The target is the POTRA domain of mouse Sorting and assembly machinery component 50 homolog.

Target sequence: VVVQHVHFDGLGRTKDDIIICEIGEVFKAKNLIEVMRRSHEAREKLLRLGIFRQVDVLIDTCHGEDALPNGLDVTFEVTEL

Starting minibinder: SATEREARWLASKGLQMLSPKNMYPLATMLVEDMAGSAELLRYFIRDFKESARGNKHIRRIANKIEKVVERLLPEEAAAAN

The two are predicted to dock like this:
Amino acid sequence: VVVQHVHFDGLGRTKDDIIICEIGEVFKAKNLIEVMRRSHEAREKLLRLGIFRQVDVLIDTCHGEDALPNGLDVTFEVTEL
Amino acid sequence: SATEREARWLASKGLQMLSPKNMYPLATMLVEDMAGSAELLRYFIRDFKESARGNKHIRRIANKIEKVVERLLPEEAAAAN
Repeated sequence: VVVQHVHFDGLGRTKDDIIICEIGEVFKAKNLIEVMRRSHEAREKLLRLGIFRQVDVLIDTCHGEDALPNGLDVTFEVTEL
Repeated sequence: SATEREARWLASKGLQMLSPKNMYPLATMLVEDMAGSAELLRYFIRDFKESARGNKHIRRIANKIEKVVERLLPEEAAAAN
């Protein structure tokens, strides 16, 4: 299992660099349980930033030309304050 | 116990993070990861149907996990019934 992409939906005004530190640990996961744990922790850290009303996590298999058979995409669906 | 708490977390918050779009590969990955710990898997199988009650998303994922467990781990599936 490898995390190929991490996506953010709902970033209207928030700069990507403010969130990069909080999500970097997700890429280190080596299995699905670890992806779940690290993504949940990232969600909690994002909420602690105080700029999001809601943060939801969605884990899916990768799609597209570069998709690996064991590749995962993690999406953080955010609602800004 | 810590293992029991982890199984409960996976059966509820963990499953909520899984995309409904391609459930069987995700269910397979999860079952394979849990199978590395018989104690974790046993608690998960005991608890995940209760987490599915009243939650349509979790129920959809749980149905796929049940079929994967029946296919990959028939002895464990029989014990859960």

Every structure and binding outcome here comes from prediction, and none has been measured.

## Variant 1

The starting design, our first template, receives p.Ala27Leu and p.Val31Ala in helix 2, p.Asn55Asp in a loop and p.Ala80Glu in helix 4. None of these sites steadily touches the target.

Predicted affinity is about the same, so the template stays. The new side chains also remain off the interface.

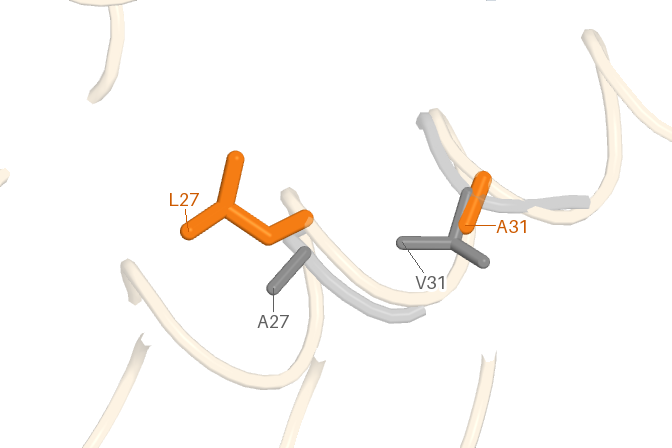
The sites of p.Ala27Leu and p.Val31Ala, with old side chains gray and new ones orange; target residues, blue when drawn, are too distant here. Each close-up shows one of several predicted models, with close polar atoms joined by dashes; some don't hold up in repeat predictions, and the text doesn't count them.

## Variant 2

Here p.Tyr24Leu and p.Ala27Leu in helix 2 join p.Ala78Glu in helix 4, all at sites without stable target contact.

There is little change in predicted affinity, probably because the replacements do not engage the target either. None is kept.

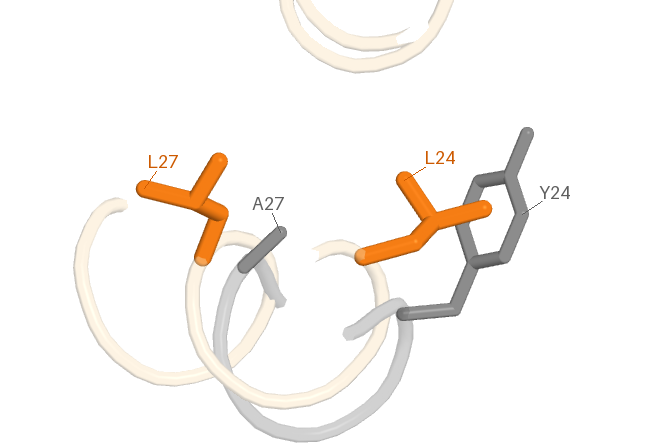
The sites of p.Tyr24Leu and p.Ala27Leu, with no target residue nearby.

## Variant 3

Helix 1 takes p.Trp9Glu and p.Gly14Ile, and helix 2 takes p.Pro25Leu and p.Met29Trp. Binder Trp9 lies against target Met36, Arg37 and His40, and Met29 against target Val1, Leu32, Asn70 and Leu72. Gly14 and Pro25 only graze target Met36 and Thr61, respectively.

Predicted affinity is lower, and the template stands. Glu9 finds no lasting partner, while Trp29 trades target Leu32 for Thr61. Losing the ring at position 9 may contribute, but no substitution is isolated.

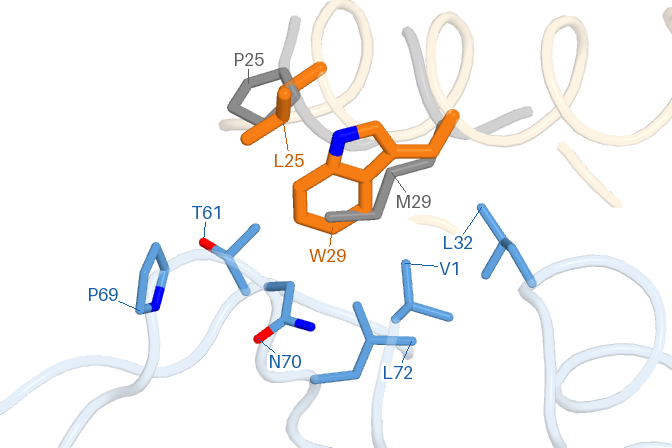
The substitutions p.Met29Trp and p.Pro25Leu beside target Val1, Leu32, Thr61, Asn70 and Leu72.

## Variant 4

This variant pairs p.Gly14Ala, where helix 1 brushes target Met36, with p.Asp47Phe in helix 3 and p.His57Tyr and p.Ala77Glu in helix 4, all outside the interface.

With higher predicted affinity, it becomes the template. Ala14 still only brushes Met36, and the others remain unengaged. Among several shifts, binder Asn22 gains a hydrogen bond to target Asp60, and Leu30 reaches target Leu32. Alanine may steady the helix better than glycine, though its share of the gain is unknown.

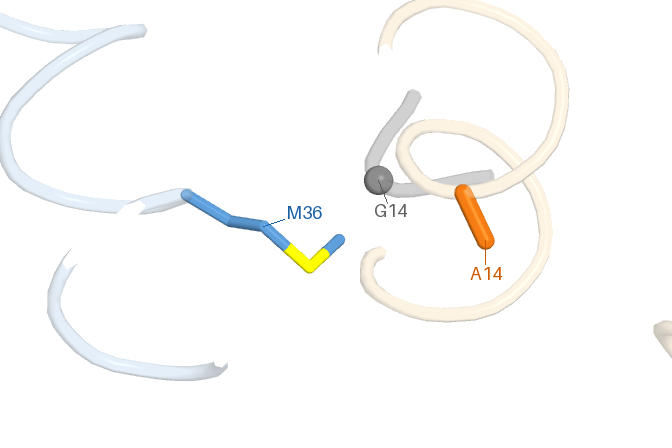
The substitution p.Gly14Ala next to target Met36.

## Variant 5

Helix 1 receives p.Trp9Phe and p.Met17Arg, alongside the noncontacting p.Val31Ala and p.Ile58Gln. Trp9 covers the target helix, while Met17 nestles among target Met36, His40, Val57 and Ile59, with a backbone hydrogen bond to Ile59.

Predicted affinity holds roughly level, and the template is retained. Phe9 still meets target Arg37 and His40. Arg17 keeps the backbone bond and hydrogen-bonds to His40, perhaps offsetting reduced packing and the nearby like charge of target Arg43.

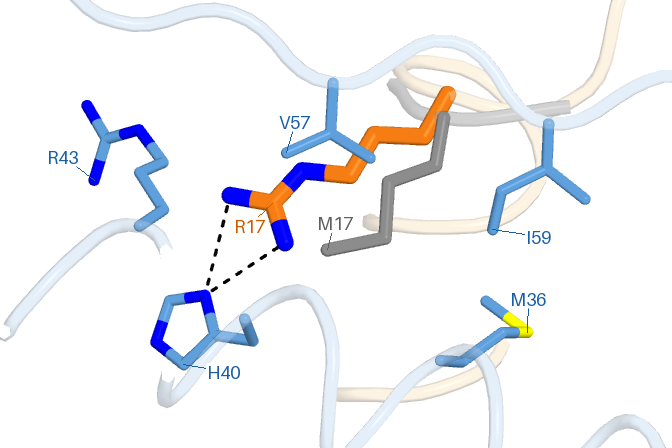
The substitution p.Met17Arg among target Met36, His40, Arg43, Val57 and Ile59.

## Variant 6

The substitutions are p.Met17Gln, p.Ser19Phe and p.Asp33Leu. Like Met17, loop residue Ser19 pairs with the backbone of target Ile59, and it also hydrogen-bonds to Asp60. In helix 2, Asp33 touches target Asn31 and Ile33 and bonds to the Leu32 backbone.

Predicted affinity is far lower, and the variant is dropped. The binder cannot be placed reliably, so blaming the lost polar side chains is conjecture.

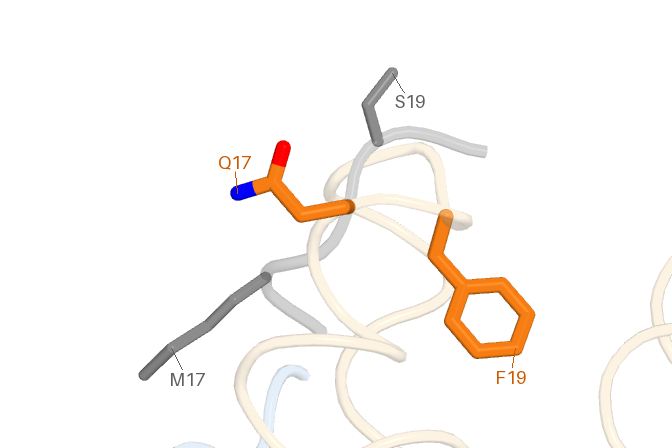
The sites of p.Met17Gln and p.Ser19Phe, with the old binder overlaid on the new pose and no target residue nearby.

## Variant 7

Next come p.Lys13Asp, p.Met17Asp and p.Ser19Lys. In helix 1, Lys13 rests on target His40 and Met17 bridges the target's helix and strand; Ser19 bonds to target Asp60.

The template stays, as predicted affinity is much lower. Backbone pairing survives, but Asp13 disengages, Asp17 packs only against target Val57, and both Lys19 and Asn22 lack bonds to target Asp60. Those losses, plus a carboxylate in a largely nonpolar site, are plausible causes.

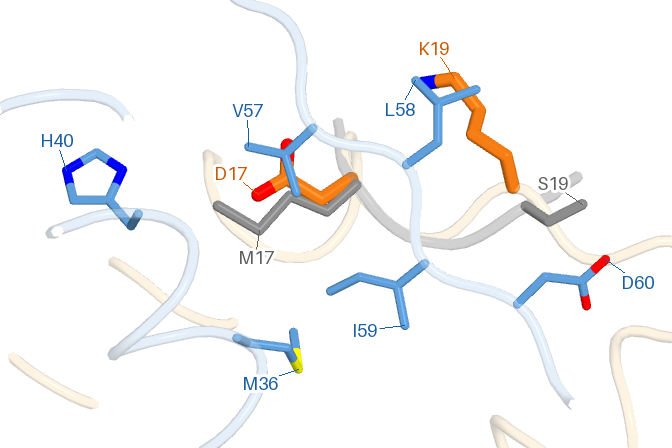
The substitutions p.Met17Asp and p.Ser19Lys with target Met36, His40 and Val57 through Asp60.

## Variant 8

This set comprises p.Trp9Tyr, p.Met17Trp and p.Leu18Ile. Trp9 and Met17 share target Met36 and His40, while loop residue Leu18 contacts target Leu32 and Ile59.

Predicted affinity comes out lower, and nothing is kept. Tyr9 holds only target His40, Ile18 scarcely reaches Ile59, and binder Ser19 loses its bond to target Asp60. Trp17 keeps methionine's partners and adds target Ser39, but its bulk may disturb neighboring contacts.

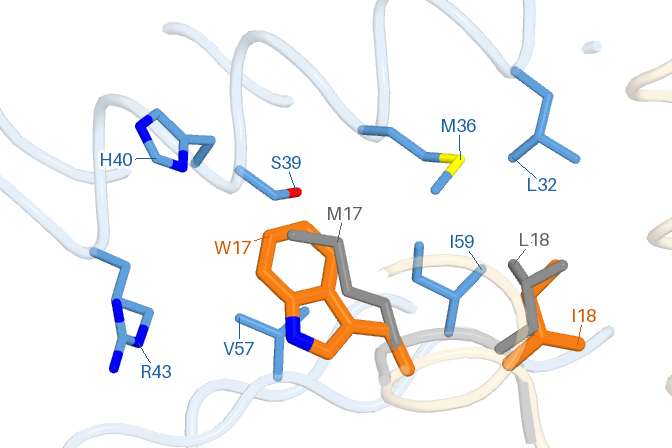
The substitutions p.Met17Trp and p.Leu18Ile near target Leu32, Met36, Ser39, His40 and Ile59.

## Variant 9

In helix 1, p.Trp9Gln, p.Lys13Leu and p.Met17Asn replace residues that all touch target His40. In helix 2, p.Leu30Ile alters a contact with target Leu32, Ile33 and Met36.

Predicted affinity barely moves, leaving the template in place. Gln9 disengages, and Asn17 retains only target Val57 and the backbone bond. Ile30 keeps leucine's partners, and Leu13 now covers target Met36 as well as His40, which may compensate.

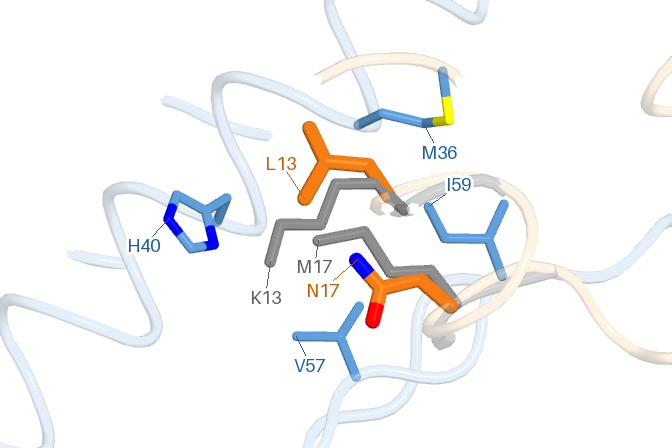
The substitutions p.Met17Asn and p.Lys13Leu facing target Met36, His40, Val57 and Ile59.

## Variant 10

Here p.Met17Trp, between the target's helix and strand, accompanies p.Tyr57Lys and p.Ala78Glu at noncontacting sites in helix 4.

The result is lower predicted affinity and no change of template. Trp17 again adds target Ser39, while binder Leu18 leaves target Leu32 and Asn22 loses its bond to target Thr61. As the only interface substitution, the bulky tryptophan is the likeliest cause.

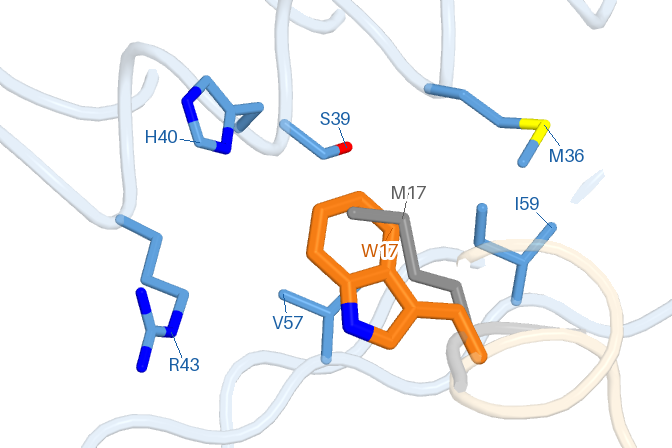
The substitution p.Met17Trp amid target Met36, Ser39, His40, Arg43, Val57 and Ile59.

## Variant 11

This variant carries p.Trp9Gln, p.Leu10Val, p.Lys21Tyr and p.Leu30Tyr. Trp9, Leu10 and Leu30 all lie on the target helix, both leucines against its Ile33. Loop residue Lys21 skims target Asp60.

Far lower predicted affinity rules it out, and no dependable pose emerges. Since Gln9 is tolerated in variant 9, albeit with Leu13, suspicion falls on the others, particularly a large polar tyrosine at hydrophobic position 30.

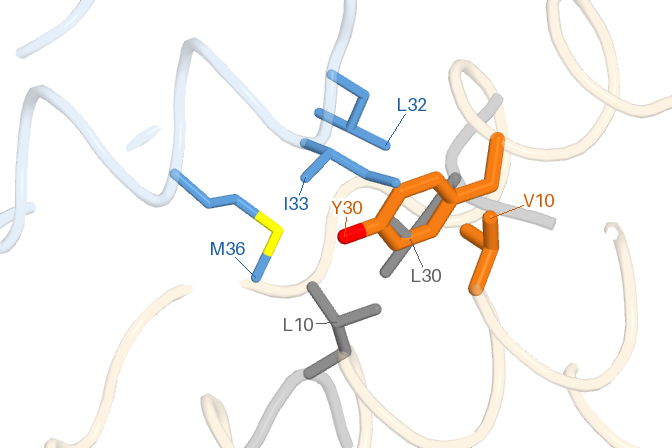
The substitutions p.Leu30Tyr and p.Leu10Val with target Leu32, Ile33 and Met36.

## Variant 12

The substitutions p.Glu32Ser, p.Phe47His and p.Glu76Ile fall in helices 2, 3 and 4, at sites with no persistent target contact.

Predicted affinity is slightly higher, making this the template. The new residues also stay clear of the target, so contacts do not explain the gain.

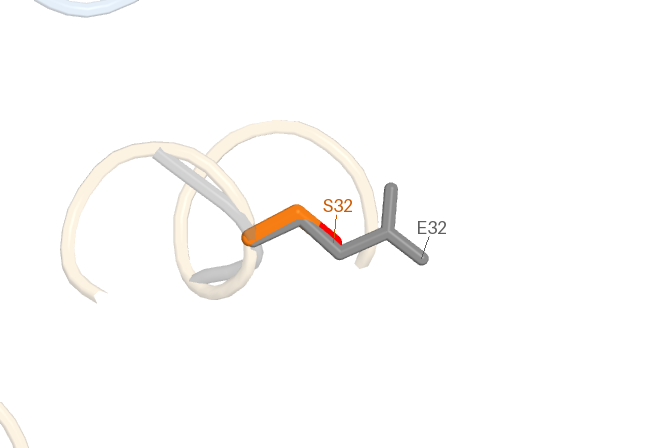
The site of p.Glu32Ser, with no target residue in range.

## Variant 13

Now p.Met17Phe alters the contact with target Met36, His40, Val57 and Ile59, while p.Tyr24Leu, p.Ala27Leu and p.Ser32Arg change noncontacting sites in helix 2.

Predicted affinity is essentially unchanged, and the template remains. Phe17 loses Met36 but keeps the other partners and the backbone bond, suggesting that a phenyl ring fits.

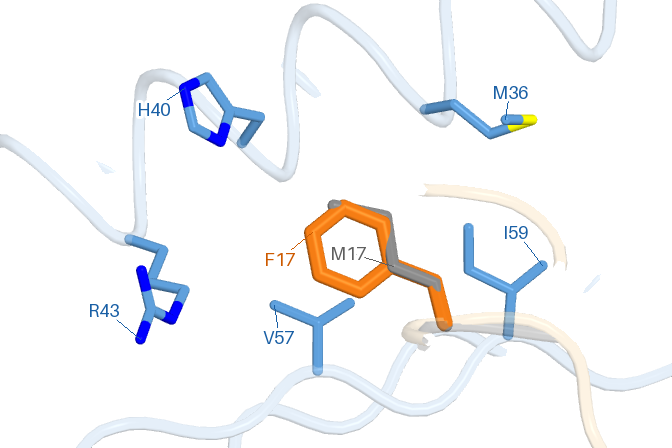
The substitution p.Met17Phe beside target Met36, His40, Arg43, Val57 and Ile59.

## Variant 14

This variant combines p.Met17Ile, p.Lys21Arg, p.Asp33Trp and p.Met34Leu. Met17 spans the target's helix and strand, and Asp33 hydrogen-bonds to the backbone of target Leu32 and Ile33. Lys21 and Met34 graze target Asp60 and Ile33, respectively.

It is discarded with much lower predicted affinity. Arg21 gains a salt bridge to target Asp60 and Leu34 settles against Ile33, but Ile17 loses target His40 and Trp33 forfeits the backbone bonds. Aspartate probably caps the start of the target helix, which tryptophan cannot do.

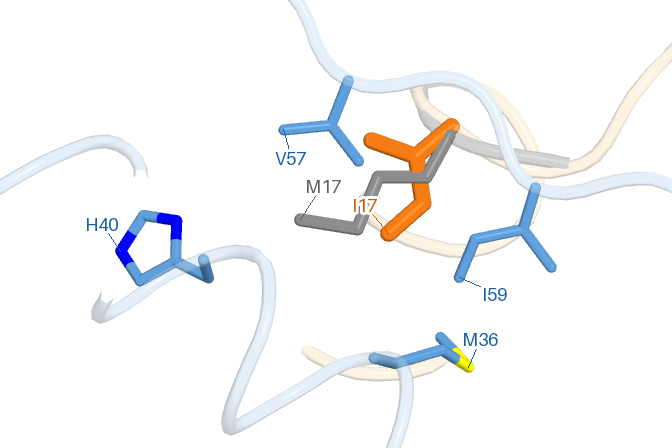
The substitution p.Met17Ile against target Met36, His40, Val57 and Ile59.

## Variant 15

At the site bordered by target Met36, His40, Val57 and Ile59, p.Met17Trp returns, with the noncontacting p.Tyr24Leu and p.Ile76Met.

Predicted affinity is lower, so the template holds. Trp17 reaches target Ser39, while binder Lys13 loses target His40 and Leu18 again loses target Leu32. The repeat with different companions strengthens the case for crowding.

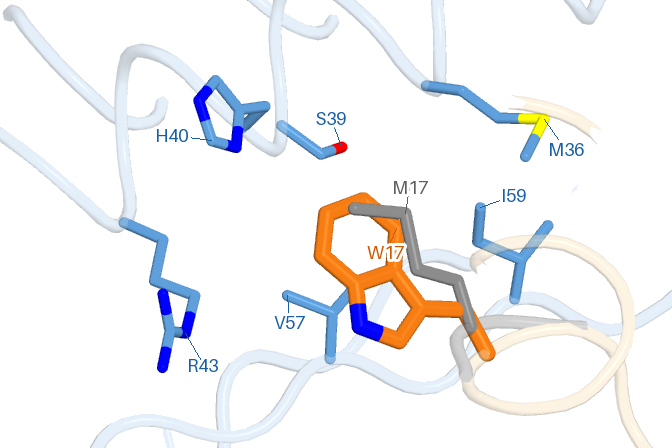
The substitution p.Met17Trp with target Met36, Ser39, His40, Arg43, Val57 and Ile59.

## Variant 16

Helix 2 takes p.Val31Ala, helix 3 p.Ser51Glu, and helix 4 p.Ile58Tyr and p.Pro74Lys. None of the old residues consistently meets the target.

A slightly higher predicted affinity makes this the template. The replacements make no steady contact either. Removing proline might help helix 4, but the interface offers no clear explanation.

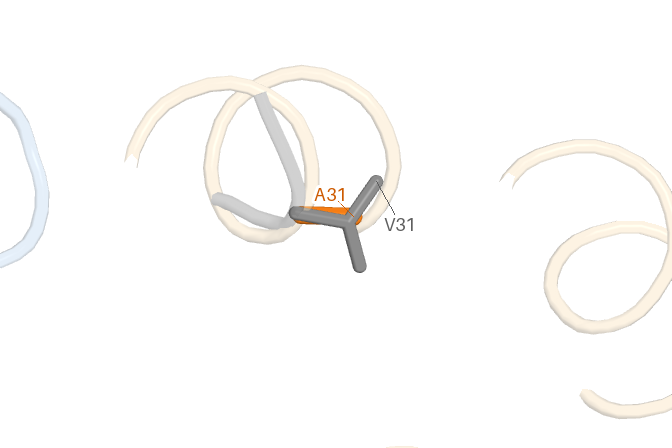
The site of p.Val31Ala, with no target residue close by.

## Variant 17

Here p.Trp9Phe and p.Met17Arg, both over target Met36 and His40, join p.Leu26Lys and p.Met29Tyr in helix 2. Leu26 rests on target Asp60 and Thr61, and Met29 on target Val1, Leu32 and Leu72.

Predicted affinity is far lower, with no trustworthy pose, and the template is kept. Variant 5 tolerates the first pair, which points toward Lys26, Tyr29 or both disrupting the packing of helix 2.

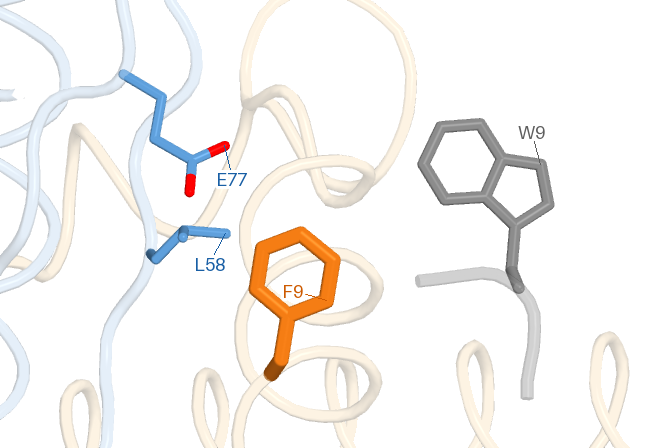
The substitution p.Trp9Phe near target Leu58 and Glu77, with the old binder overlaid on the new pose.

## The resulting design

Variant 16 is the best overall, with far higher predicted affinity than the start and a confidently modelled interface. It accumulates the substitutions of variants 4, 12 and 16, with histidine superseding phenylalanine at position 47.

Final sequence: SATEREARWLASKALQMLSPKNMYPLATMLASDMAGSAELLRYFIRHFKEEARGNKYYRRIANKIEKVVERLLKEIEAAAN

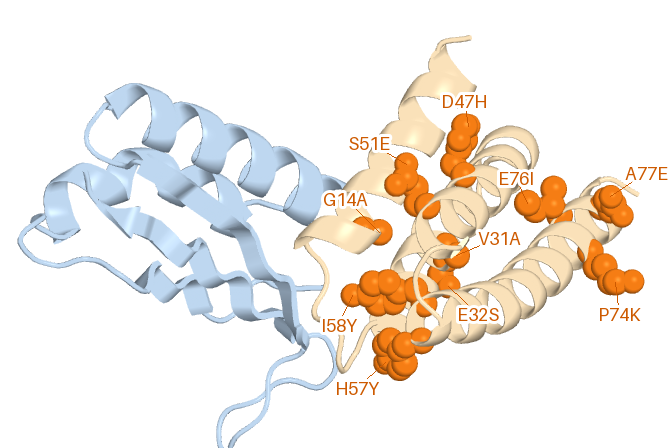
The final complex, with the target pale blue, the binder pale orange and side chains that differ from the start as orange spheres.

## What the target wants

The predictions favor preserving the interface, since every gain comes from grouped substitutions at its edge or beyond it. They favor hydrophobic side chains at binder Leu10, Leu18, Met29 and Leu30, around target Leu32, Ile33 and Met36, and at Leu26 against the target strand. The preferred polar anchors are backbone pairing from positions 17 and 19 to target Ile59, Ser19 and Asn22 bonding to target Asp60, and Asp33 at the start of the target helix.

Binder Trp9 and Met17 are good defaults with some latitude. In certain combinations, predicted affinity survives phenylalanine or glutamine at 9, and phenylalanine, arginine or asparagine at 17. Tryptophan at 17 is consistently disfavored. On weaker evidence from combined substitutions, the predictions also discourage acidic residues at 9, 13 and 17, large residues at 19, lysine at 26, bulky aromatics at 29 or 30, and hydrophobic replacements for Asp33.